# Editing a nanobody against a UPF0102 protein

The target was the Bacteroidota UPF0102 protein UZ11_BCD004000653.

Target sequence: MKSNRLIGEKGESIACQYLIEHGYTLLERNWTVGHKEIDIICKDDDLYVFVEVKTRKVLKQGLPEESISEQKIKSVTDAALIFLEDKKYKDIRFDVISIILKNESQFELLHIKDAFY

Starting nanobody, numbered sequentially along the chain: EVQLLESGGGLVQAGDSLRLSCAASGRTFSISIMGWFRQAPGKEREFVAAILLIFGTTYYADSVKGRFTISRDNAKNTVYLQMNSLKPEDTAIYYCAAAPFPSNGGSFPPEEFGYWGQGTQVTVSS

Backbone model:
């Protein structure tokens, strides 16, 4: 019916490829604990990075980039702490990768490091 | 939903070159990596080369580095394997493979590829 899942899957594929290209080590995709989900978990050297991927298509109206709700921030941060329970780490970072799909082969990507805490 | 069609195989002499092609059709929007595996008689399927379709990062098995080059033409949804300085030990069925997401750590186990072509025979005589 609607292709929102397909658009999201494309955005996550682009984000994963971007992170690999920029030297990150991918750990998990769509990691779930209870009802909480983290789109991508990766490492930049020893730094754990939790990434929220936001994807949309360019439409006639071309909506501007939206902020992440406080409820989503809490959900992601709670999930990250559960992921880290059995791991040694010094610091963590929460990023957003925002993707606008222009057509089948063109996109714009913005990687916002340290986007929330 | 993704179909892969290989072409370009054949019989060549040691030292020759050959170019394999793999055209992808169907839900190509959903794949992010394409690559080549090969299987010699009585042996397990082994990784040869792979390419990330959006950013173009390439990976090669040690046995083919410097001799084989993987490339892509996204407008045609096609991936190529240029095989130079072929040796008799390169004789195998070559399979195109694709997956929706790249593997962690640059590992390419065949189990993580969900789409496969039918294979094309490459035979290198001495």
């Amino acid at each position: 019916m609607k292709s929102n899942r397909l658009i999201g899957e494309k955005g996550e594929s682009i984000a994963c490829q971007y992170l690999i290209e920029h030297g990150y080590t991918l750990l998990e995709r769509n990691w779930t604990v209870g009802h909480k989900e983290i789109d991508i978990i990766c490492k930049d050297d020893d730094l754990y990075v939790f990434v929220e991927v936001k994807t949309r298509k360019v439409l006639k109206q071309g909506l501007p980039e939206e902020s992440i709700s406080e409820q989503k921030i809490k959900s992601v941060t709670d999930a990250a702490l559960i992921f880290l329970e059995d791991k040694k780490y010094k610091d963590i970072r929460f990023d957003v990768i925002s993707i606008i799909l222009k057509n089948e082969s063109q996109f714009e990507l913005l990687h916002i490091k340290d986007a929330f805490y | 939903e993704v179909q892969l069609l290989e072409s370009g195989g054949g019989l060549v002499q040691a030292g020759d070159s050959l170019r394999l092609s793999c055209a992808a059709s169907g839900r190509t929007f959903s794949i992010s990596i394409m690559g080549w595996f090969r299987q010699a008689p009585g042996k397990e399927r082994e990784f040869v080369a792979a390419i990330l379709l959006i950013f173009g990062t390439t990976y090669y098995a040690d046995s083919v580095k410097g001799r084989f080059t993987i490339s892509r033409d996204n407008a045609k949804n096609t991936v190529y394997l240029q095989m130079n300085s072929l040796k008799p030990e390169d004789t195998a069925i070559y399979y195109c493979a694709a997956a929706p997401f790249p593997s962690n750590g640059g590992s390419f186990p065949p189990e993580e590829f969900g789409y496969w072509g039918q294979g094309t025979q490459v035979t290198v005589s001495s």

All structures and binding changes here were computed by a model that scores predicted interfaces, not measured.

## 1. Position 55

The first mutant put leucine in place of Phe55, a residue in the binder's CDR2 loop that lay against the target's Gln17, Tyr18 and Glu21. Predicted affinity was lower than for the starting design, which remained the template for further edits. No reliable binding pose emerged. Leucine is hydrophobic too, but it may have covered this stretch of helix less well than a broad ring.

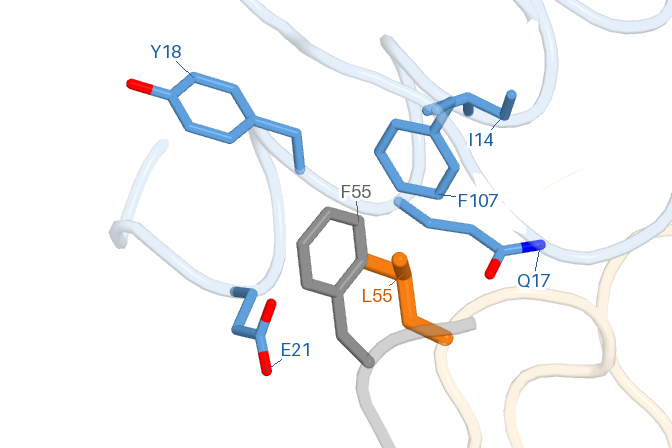
Leucine (orange) in place of the binder's Phe55 (gray), with target residues including Gln17, Tyr18 and Glu21 in blue. The close-ups each come from a single predicted structure, whose polar contacts are dashed; only those that persist from model to model count as bonds in the text.

## 2. Positions 54, 100 and 101

This mutant had threonine in place of Ile54, aspartate in place of Pro100 and isoleucine in place of Phe101. In CDR2, Ile54 had touched the target's Ile14, Gln17 and Phe107, with a backbone hydrogen bond to Gln17. In CDR3, Pro100 had grazed target Ser13, while Phe101 met target Glu12, Ser13 and Arg29.

The mutant outperformed the template in silico and replaced it. Thr54 kept the backbone bond and the Phe107 contact while adding a second hydrogen bond to Gln17. Asp100 brushed target Arg29, and Ile101 settled against target Cys16, Leu26 and Arg29. Elsewhere, binder Ile31 and Leu53 gained backbone bonds to target Ser13 and Gln17, respectively, and binder Arg27 came near the similarly charged target Arg5. Threonine, branched like isoleucine but bearing a hydroxyl, plausibly suited its partly polar site, though the gain belonged to the three edits together.

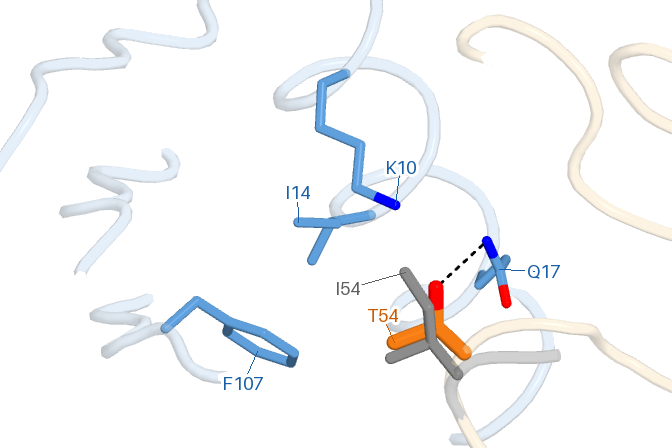
Threonine in place of Ile54, near target Ile14, Gln17 and Phe107.

## 3. Positions 29, 30 and 54

Next came glutamate in place of Phe29, tryptophan in place of Ser30 and leucine in place of Thr54. In CDR1, Phe29 had rested on target Leu6, and Ser30 had made a backbone hydrogen bond to target Arg29. Thr54 had held target Gln17 and touched Phe107.

The mutant was inferior by the score, and its placement was uncertain. Putting a charge at a hydrophobic contact, adding bulk or removing the threonine hydroxyl could each have contributed.

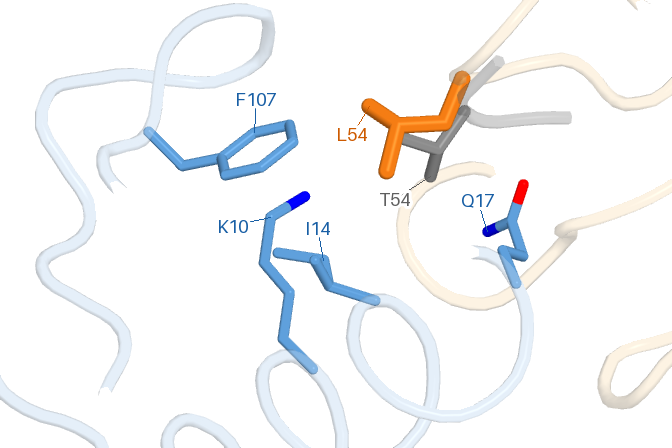
Leucine in place of Thr54, with target Lys10, Ile14, Gln17 and Phe107.

## 4. Positions 54 and 105

Asparagine in place of Thr54 was paired with tyrosine in place of Gly105. The threonine had bonded twice to target Gln17, whereas the CDR3 glycine only skimmed target Ile20. The pair underperformed in silico and gave no dependable pose. Asparagine can form hydrogen bonds but may have had unsuitable geometry, or tyrosine may have crowded its loop.

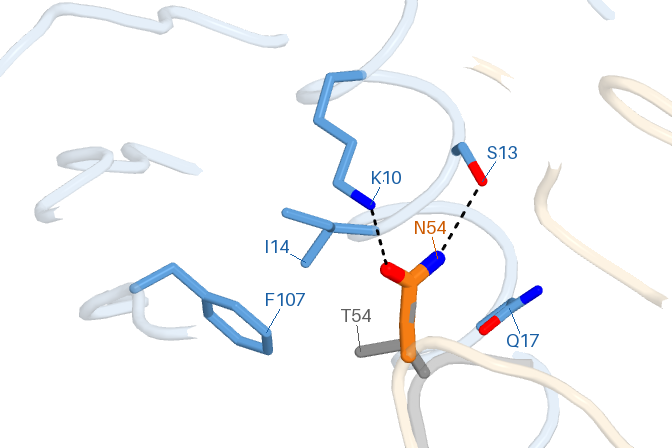
Asparagine in place of Thr54, near target Ser13, Ile14, Gln17 and Phe107.

## 5. Position 32

The sole edit was tyrosine in place of Ser32, a CDR1 residue that hydrogen-bonded to target Ser13 and sat against Gln17. Predicted affinity was far lower, and the model could not place the binder with confidence. Those target residues lie one helical turn apart, and the space beside them probably fitted a small hydroxyl side chain but not a ring.

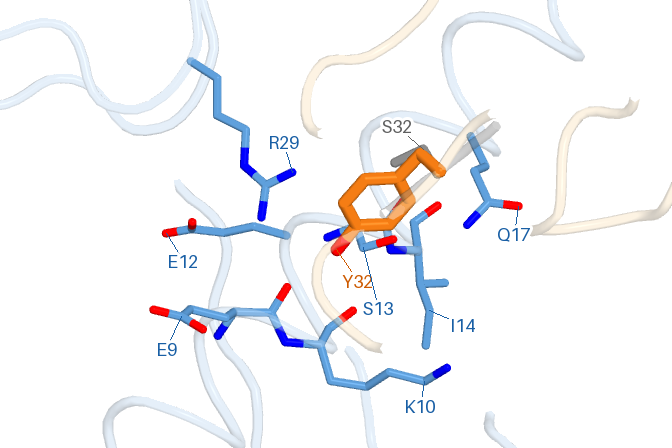
Tyrosine in place of Ser32, overlaid on the template's pose near target Ser13 and Gln17.

## 6. Positions 29, 52 and 102

This mutant carried proline in place of Phe29 and arginine in place of both Leu52 and Pro102. Phe29 had contacted target Leu6, Leu52 in CDR2 had lightly touched target Gln17, Ile20 and Glu21, and Pro102 in CDR3 had leaned on Ile20.

By the score it was far inferior, with no trustworthy pose. Two long, charged side chains may have been hard to accommodate around hydrophobic Ile20, although the new proline could also have distorted CDR1.

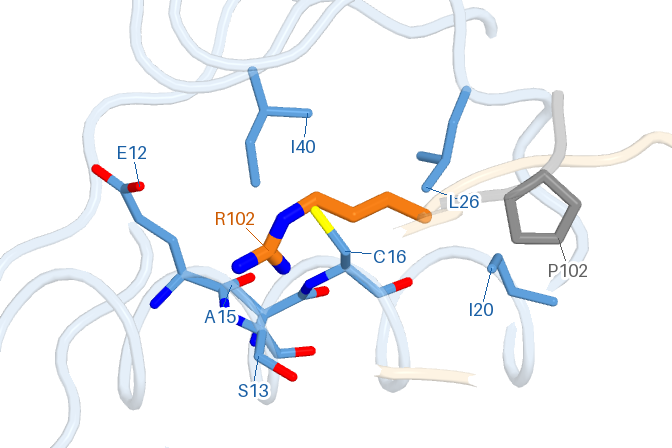
Arginine in place of Pro102, overlaid on the template's pose near target Cys16, Ile20 and Leu26.

## 7. Position 54

Leucine in place of Thr54 now appeared alone, at the contact with target Gln17 and Phe107. It underperformed the template in silico, and its contacts could not be established. This isolated a preference for threonine over leucine, probably reflecting the hydroxyl's bond to Gln17, the more compact shape, or both.

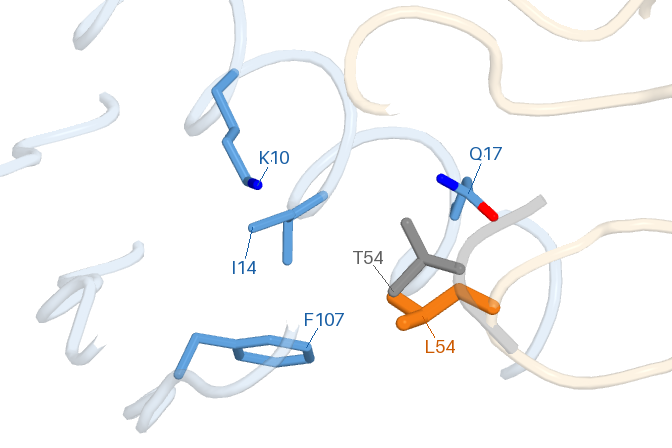
Leucine in place of Thr54, beside target Ile14, Gln17 and Phe107.

## 8. Positions 55, 57 and 101

The edits were glycine in place of Phe55, isoleucine in place of Thr57 and phenylalanine in place of Ile101. Phe55 had covered target Gln17, Tyr18 and Phe107, its CDR2 neighbour Thr57 had hydrogen-bonded to target Glu21, and Ile101 had met target Cys16, Leu26 and Arg29.

Predicted affinity was much lower, and the pose was unresolved. Losing both a ring and a hydrogen-bonding group from CDR2 seemed the likeliest cause.

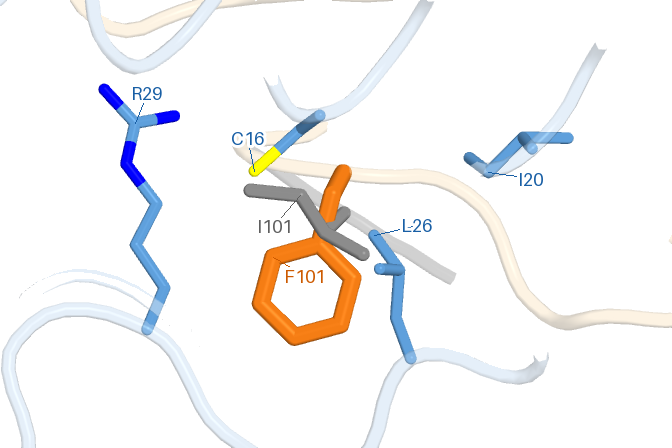
Phenylalanine in place of Ile101, with target Cys16, Ile20, Leu26 and Arg29.

## 9. Positions 32 and 103

Glutamine in place of Ser32 came with threonine in place of Ser103. Ser32 had bonded to target Ser13, and Ser103 in CDR3 had shared a backbone-to-backbone hydrogen bond with Leu26 on a target strand. In silico, the mutant underperformed by a wide margin and lacked a convincing pose. Crowding at position 32 would agree with mutant 5, but a branched residue at 103 might also have disturbed the backbone pairing.

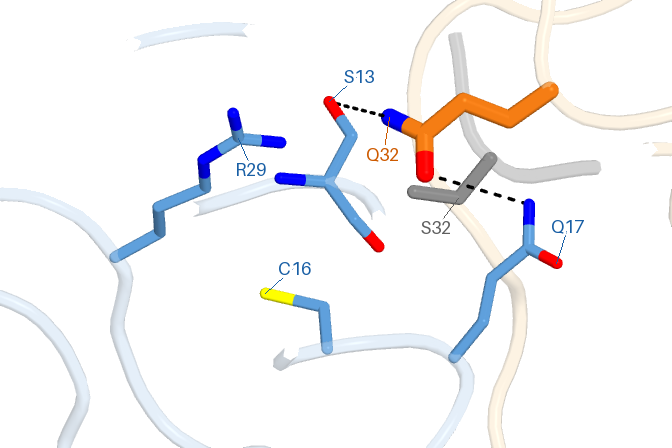
Glutamine in place of Ser32, near target Ser13, Cys16, Gln17 and Arg29.

## 10. Positions 32, 52 and 59

Here the binder received leucine in place of Ser32, phenylalanine in place of Leu52 and glutamate in place of Tyr59. Ser32 had engaged target Ser13 and Gln17, while the two CDR2 residues made only glancing contacts around target Ile20. The result was far inferior by the score, with no clear binding arrangement. Leucine added bulk and removed the hydroxyl at position 32, a plausible cause that could not be separated from the other edits.

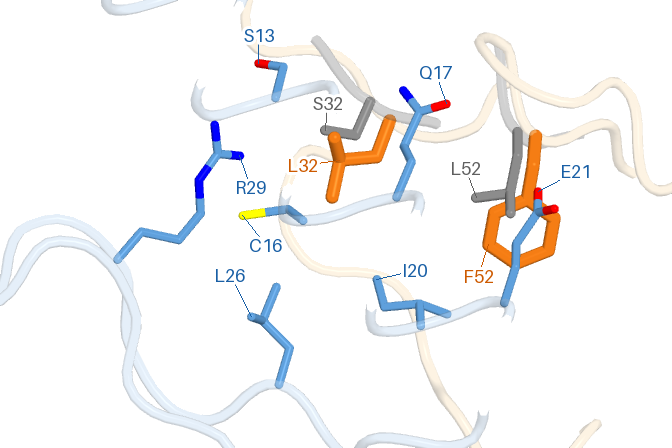
Leucine in place of Ser32 and phenylalanine in place of Leu52, near target Ser13, Gln17, Ile20 and Glu21.

## 11. Position 31

This mutant put leucine in place of Ile31, a CDR1 residue with a backbone hydrogen bond to target Ser13. Predicted affinity was higher, and the mutant became the template. Leu31 made the same bond, so the contacts did not explain the gain. Moving the side chain's branch away from the backbone may have eased the loop's conformation.

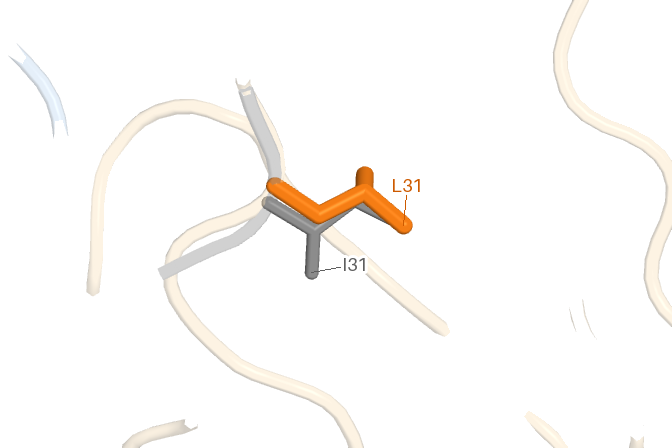
Leucine in place of Ile31, with no target residue close enough to draw.

## 12. Positions 101 and 102

Phenylalanine in place of Ile101 was combined with tyrosine in place of Pro102. In the new template, Ile101 touched target Leu26 and Arg29, and Pro102 nestled among target Cys16, Ile20 and Leu26. The mutant underperformed heavily in silico and could not be positioned reliably. Since the starting design had accommodated Phe101, suspicion fell more on the tyrosine, which may have been too large for the proline's hydrophobic niche.

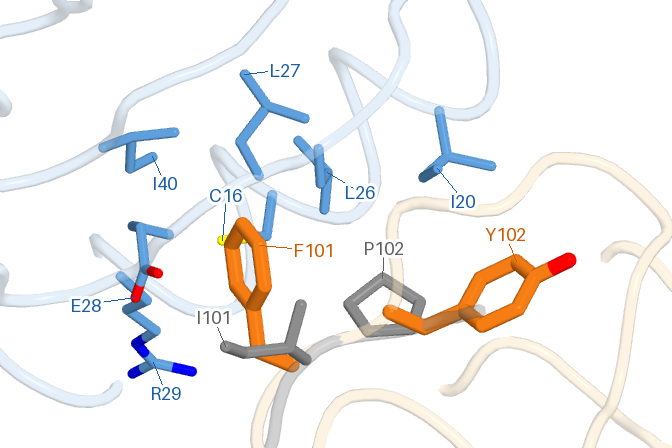
Phenylalanine in place of Ile101 and tyrosine in place of Pro102, overlaid on the template's pose near target Cys16, Ile20, Leu26 and Arg29.

## 13. Positions 29, 59 and 102

The edits were tryptophan in place of Phe29, leucine in place of Tyr59 and valine in place of Pro102. Phe29 had lain against target Leu6 and Lys10, Tyr59 had grazed target Ile20, and Pro102 had contacted target Cys16, Ile20 and Leu26.

Predicted affinity was far lower, with the pose left in doubt. Keeping these positions hydrophobic was not enough. Proline's backbone constraint may have mattered, as may the ring size at position 29.

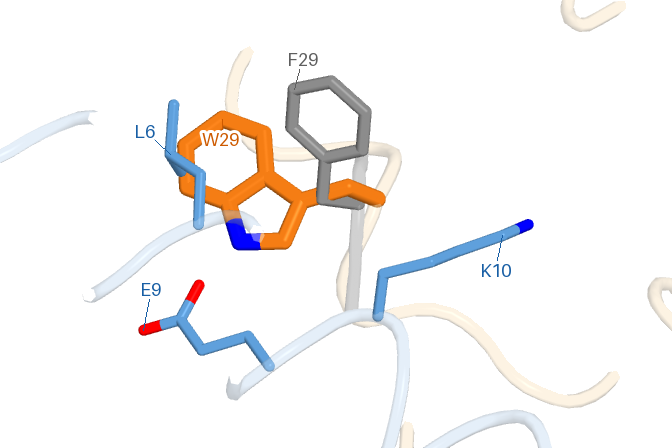
Tryptophan in place of Phe29, overlaid on the template's pose near target Leu6, Glu9 and Lys10.

## 14. Positions 32 and 54

Histidine in place of Ser32 accompanied isoleucine in place of Thr54. The old residues had hydrogen-bonded to target Ser13 and Gln17, respectively. This mutant was greatly inferior by the score and yielded no credible pose. Ile54 had been compatible with the starting interface, so another enlargement of Ser32 was the stronger suspect, perhaps compounded by losing the threonine hydroxyl.

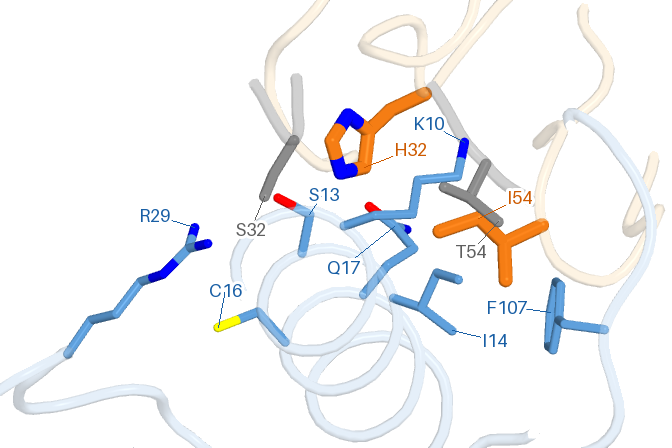
Histidine in place of Ser32 and isoleucine in place of Thr54, near target Ser13, Ile14, Gln17 and Phe107.

## 15. Positions 33 and 105

This mutant had glutamine in place of Ile33 in CDR1 and arginine in place of Gly105 in CDR3. Neither old residue consistently touched the target in the template.

It outperformed the template in silico by a large margin, and both edits were carried forward. Neither new residue made a lasting target contact, but binder Phe29 gained a contact with target Lys2 and a backbone hydrogen bond to target Lys10. The benefit may have been indirect, arising from how the loops were held.

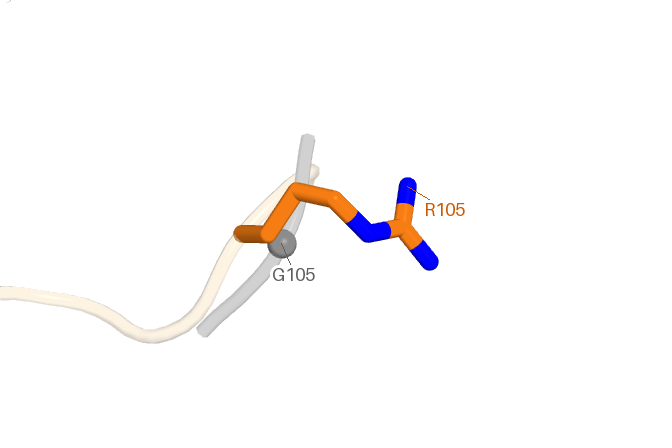
Arginine in place of Gly105, with no target residue near enough to show.

## 16. Positions 58, 101 and 105

Next were alanine in place of Thr58, phenylalanine in place of Ile101 and glycine in place of Arg105. Of the old residues, only Ile101 had a consistent partner, target Arg29. Predicted affinity was essentially unchanged, and the template was retained. Phe101 also met Arg29, Gly105 brushed target Ile20, and Ala58 in CDR2 had no regular contact. Unless opposing effects cancelled, position 101 accepted either hydrophobic residue, and the previous gain did not require Arg105.

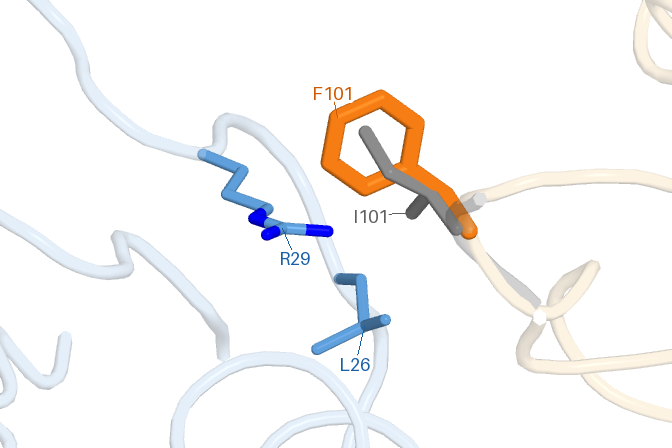
Phenylalanine in place of Ile101, beside target Leu26 and Arg29.

## 17. Position 53

The single edit was histidine in place of Leu53, a CDR2 residue with a backbone hydrogen bond to target Gln17. By the score, the mutant was inferior. His53 preserved that bond, leaving the loss unexplained by contacts. Leucine may have supported the loop better than a polar ring.

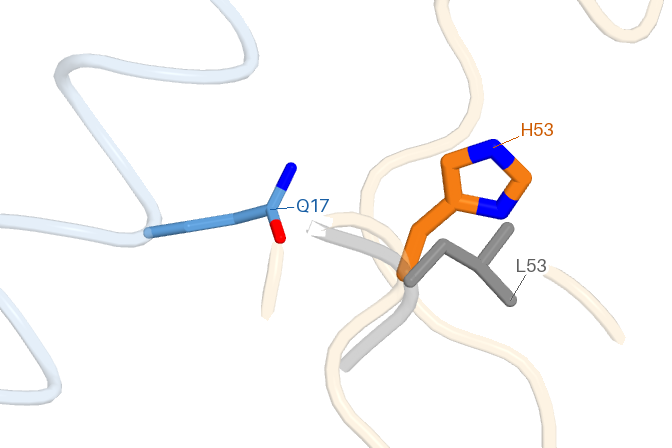
Histidine in place of Leu53, beside target Gln17.

## 18. Position 55

This mutant put histidine in place of Phe55, which had spanned target Gln17, Tyr18, Glu21 and Phe107. Predicted affinity was much lower, and no secure pose was found. Together with mutant 1, this suggested that the site favored a side chain both aromatic and hydrophobic, since neither leucine nor the smaller, more polar histidine ring matched phenylalanine.

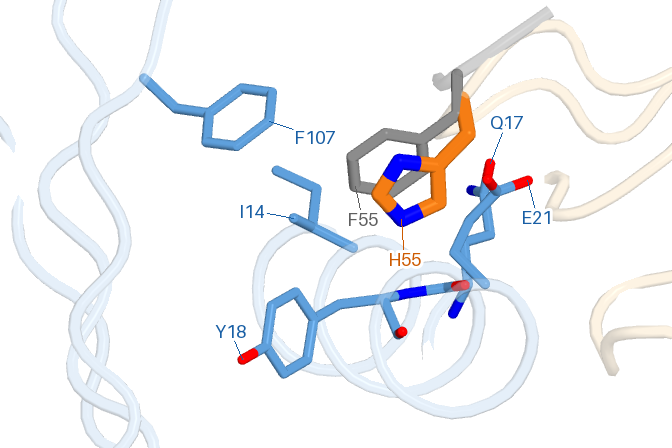
Histidine in place of Phe55, overlaid on the template's pose near target Gln17, Tyr18, Glu21 and Phe107.

## What this target wants from a binder

The best design was mutant 15, with far higher predicted affinity than the starting nanobody. Its accumulated edits gave it Leu31, Gln33, Thr54, Asp100, Ile101 and Arg105.

Final sequence: EVQLLESGGGLVQAGDSLRLSCAASGRTFSLSQMGWFRQAPGKEREFVAAILLTFGTTYYADSVKGRFTISRDNAKNTVYLQMNSLKPEDTAIYYCAAADIPSNRGSFPPEEFGYWGQGTQVTVSS

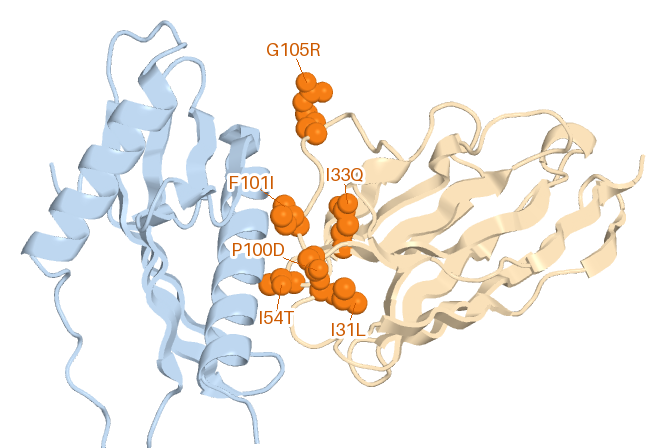
The final complex, with the target in pale blue, the binder in pale orange and side chains differing from the start as orange spheres.

The predictions favored small hydroxyl side chains along the target helix: binder Ser32 bonded to target Ser13, Thr54 to target Gln17, and Thr57 to target Glu21. They also favored phenylalanine at binder position 55, against target Tyr18 and Phe107. Toward the target's N-terminus, binder Phe29 covered Lys2, Leu6 and Lys10, while binder Arg27 formed a salt bridge with target Glu9 despite lying near Arg5.

In CDR3, the favored arrangement set compact Pro102 against target Cys16, Gln17, Ile20 and Leu26, with binder Asn104 bonding to the Leu26 backbone. Target Arg29 met binder Asp100 through a backbone bond and appeared to accept either isoleucine or phenylalanine at binder position 101.

The predictions argued against enlarging Ser32, putting leucine at 54 or histidine at 53, and replacing Phe55. Every mutant that altered Phe29 or Pro102 also underperformed in silico, though always with other edits present. Overall, the model favored preserving these contacts while varying nearby loop positions, such as 31 and 33, whose side chains may shape the interface without touching the target.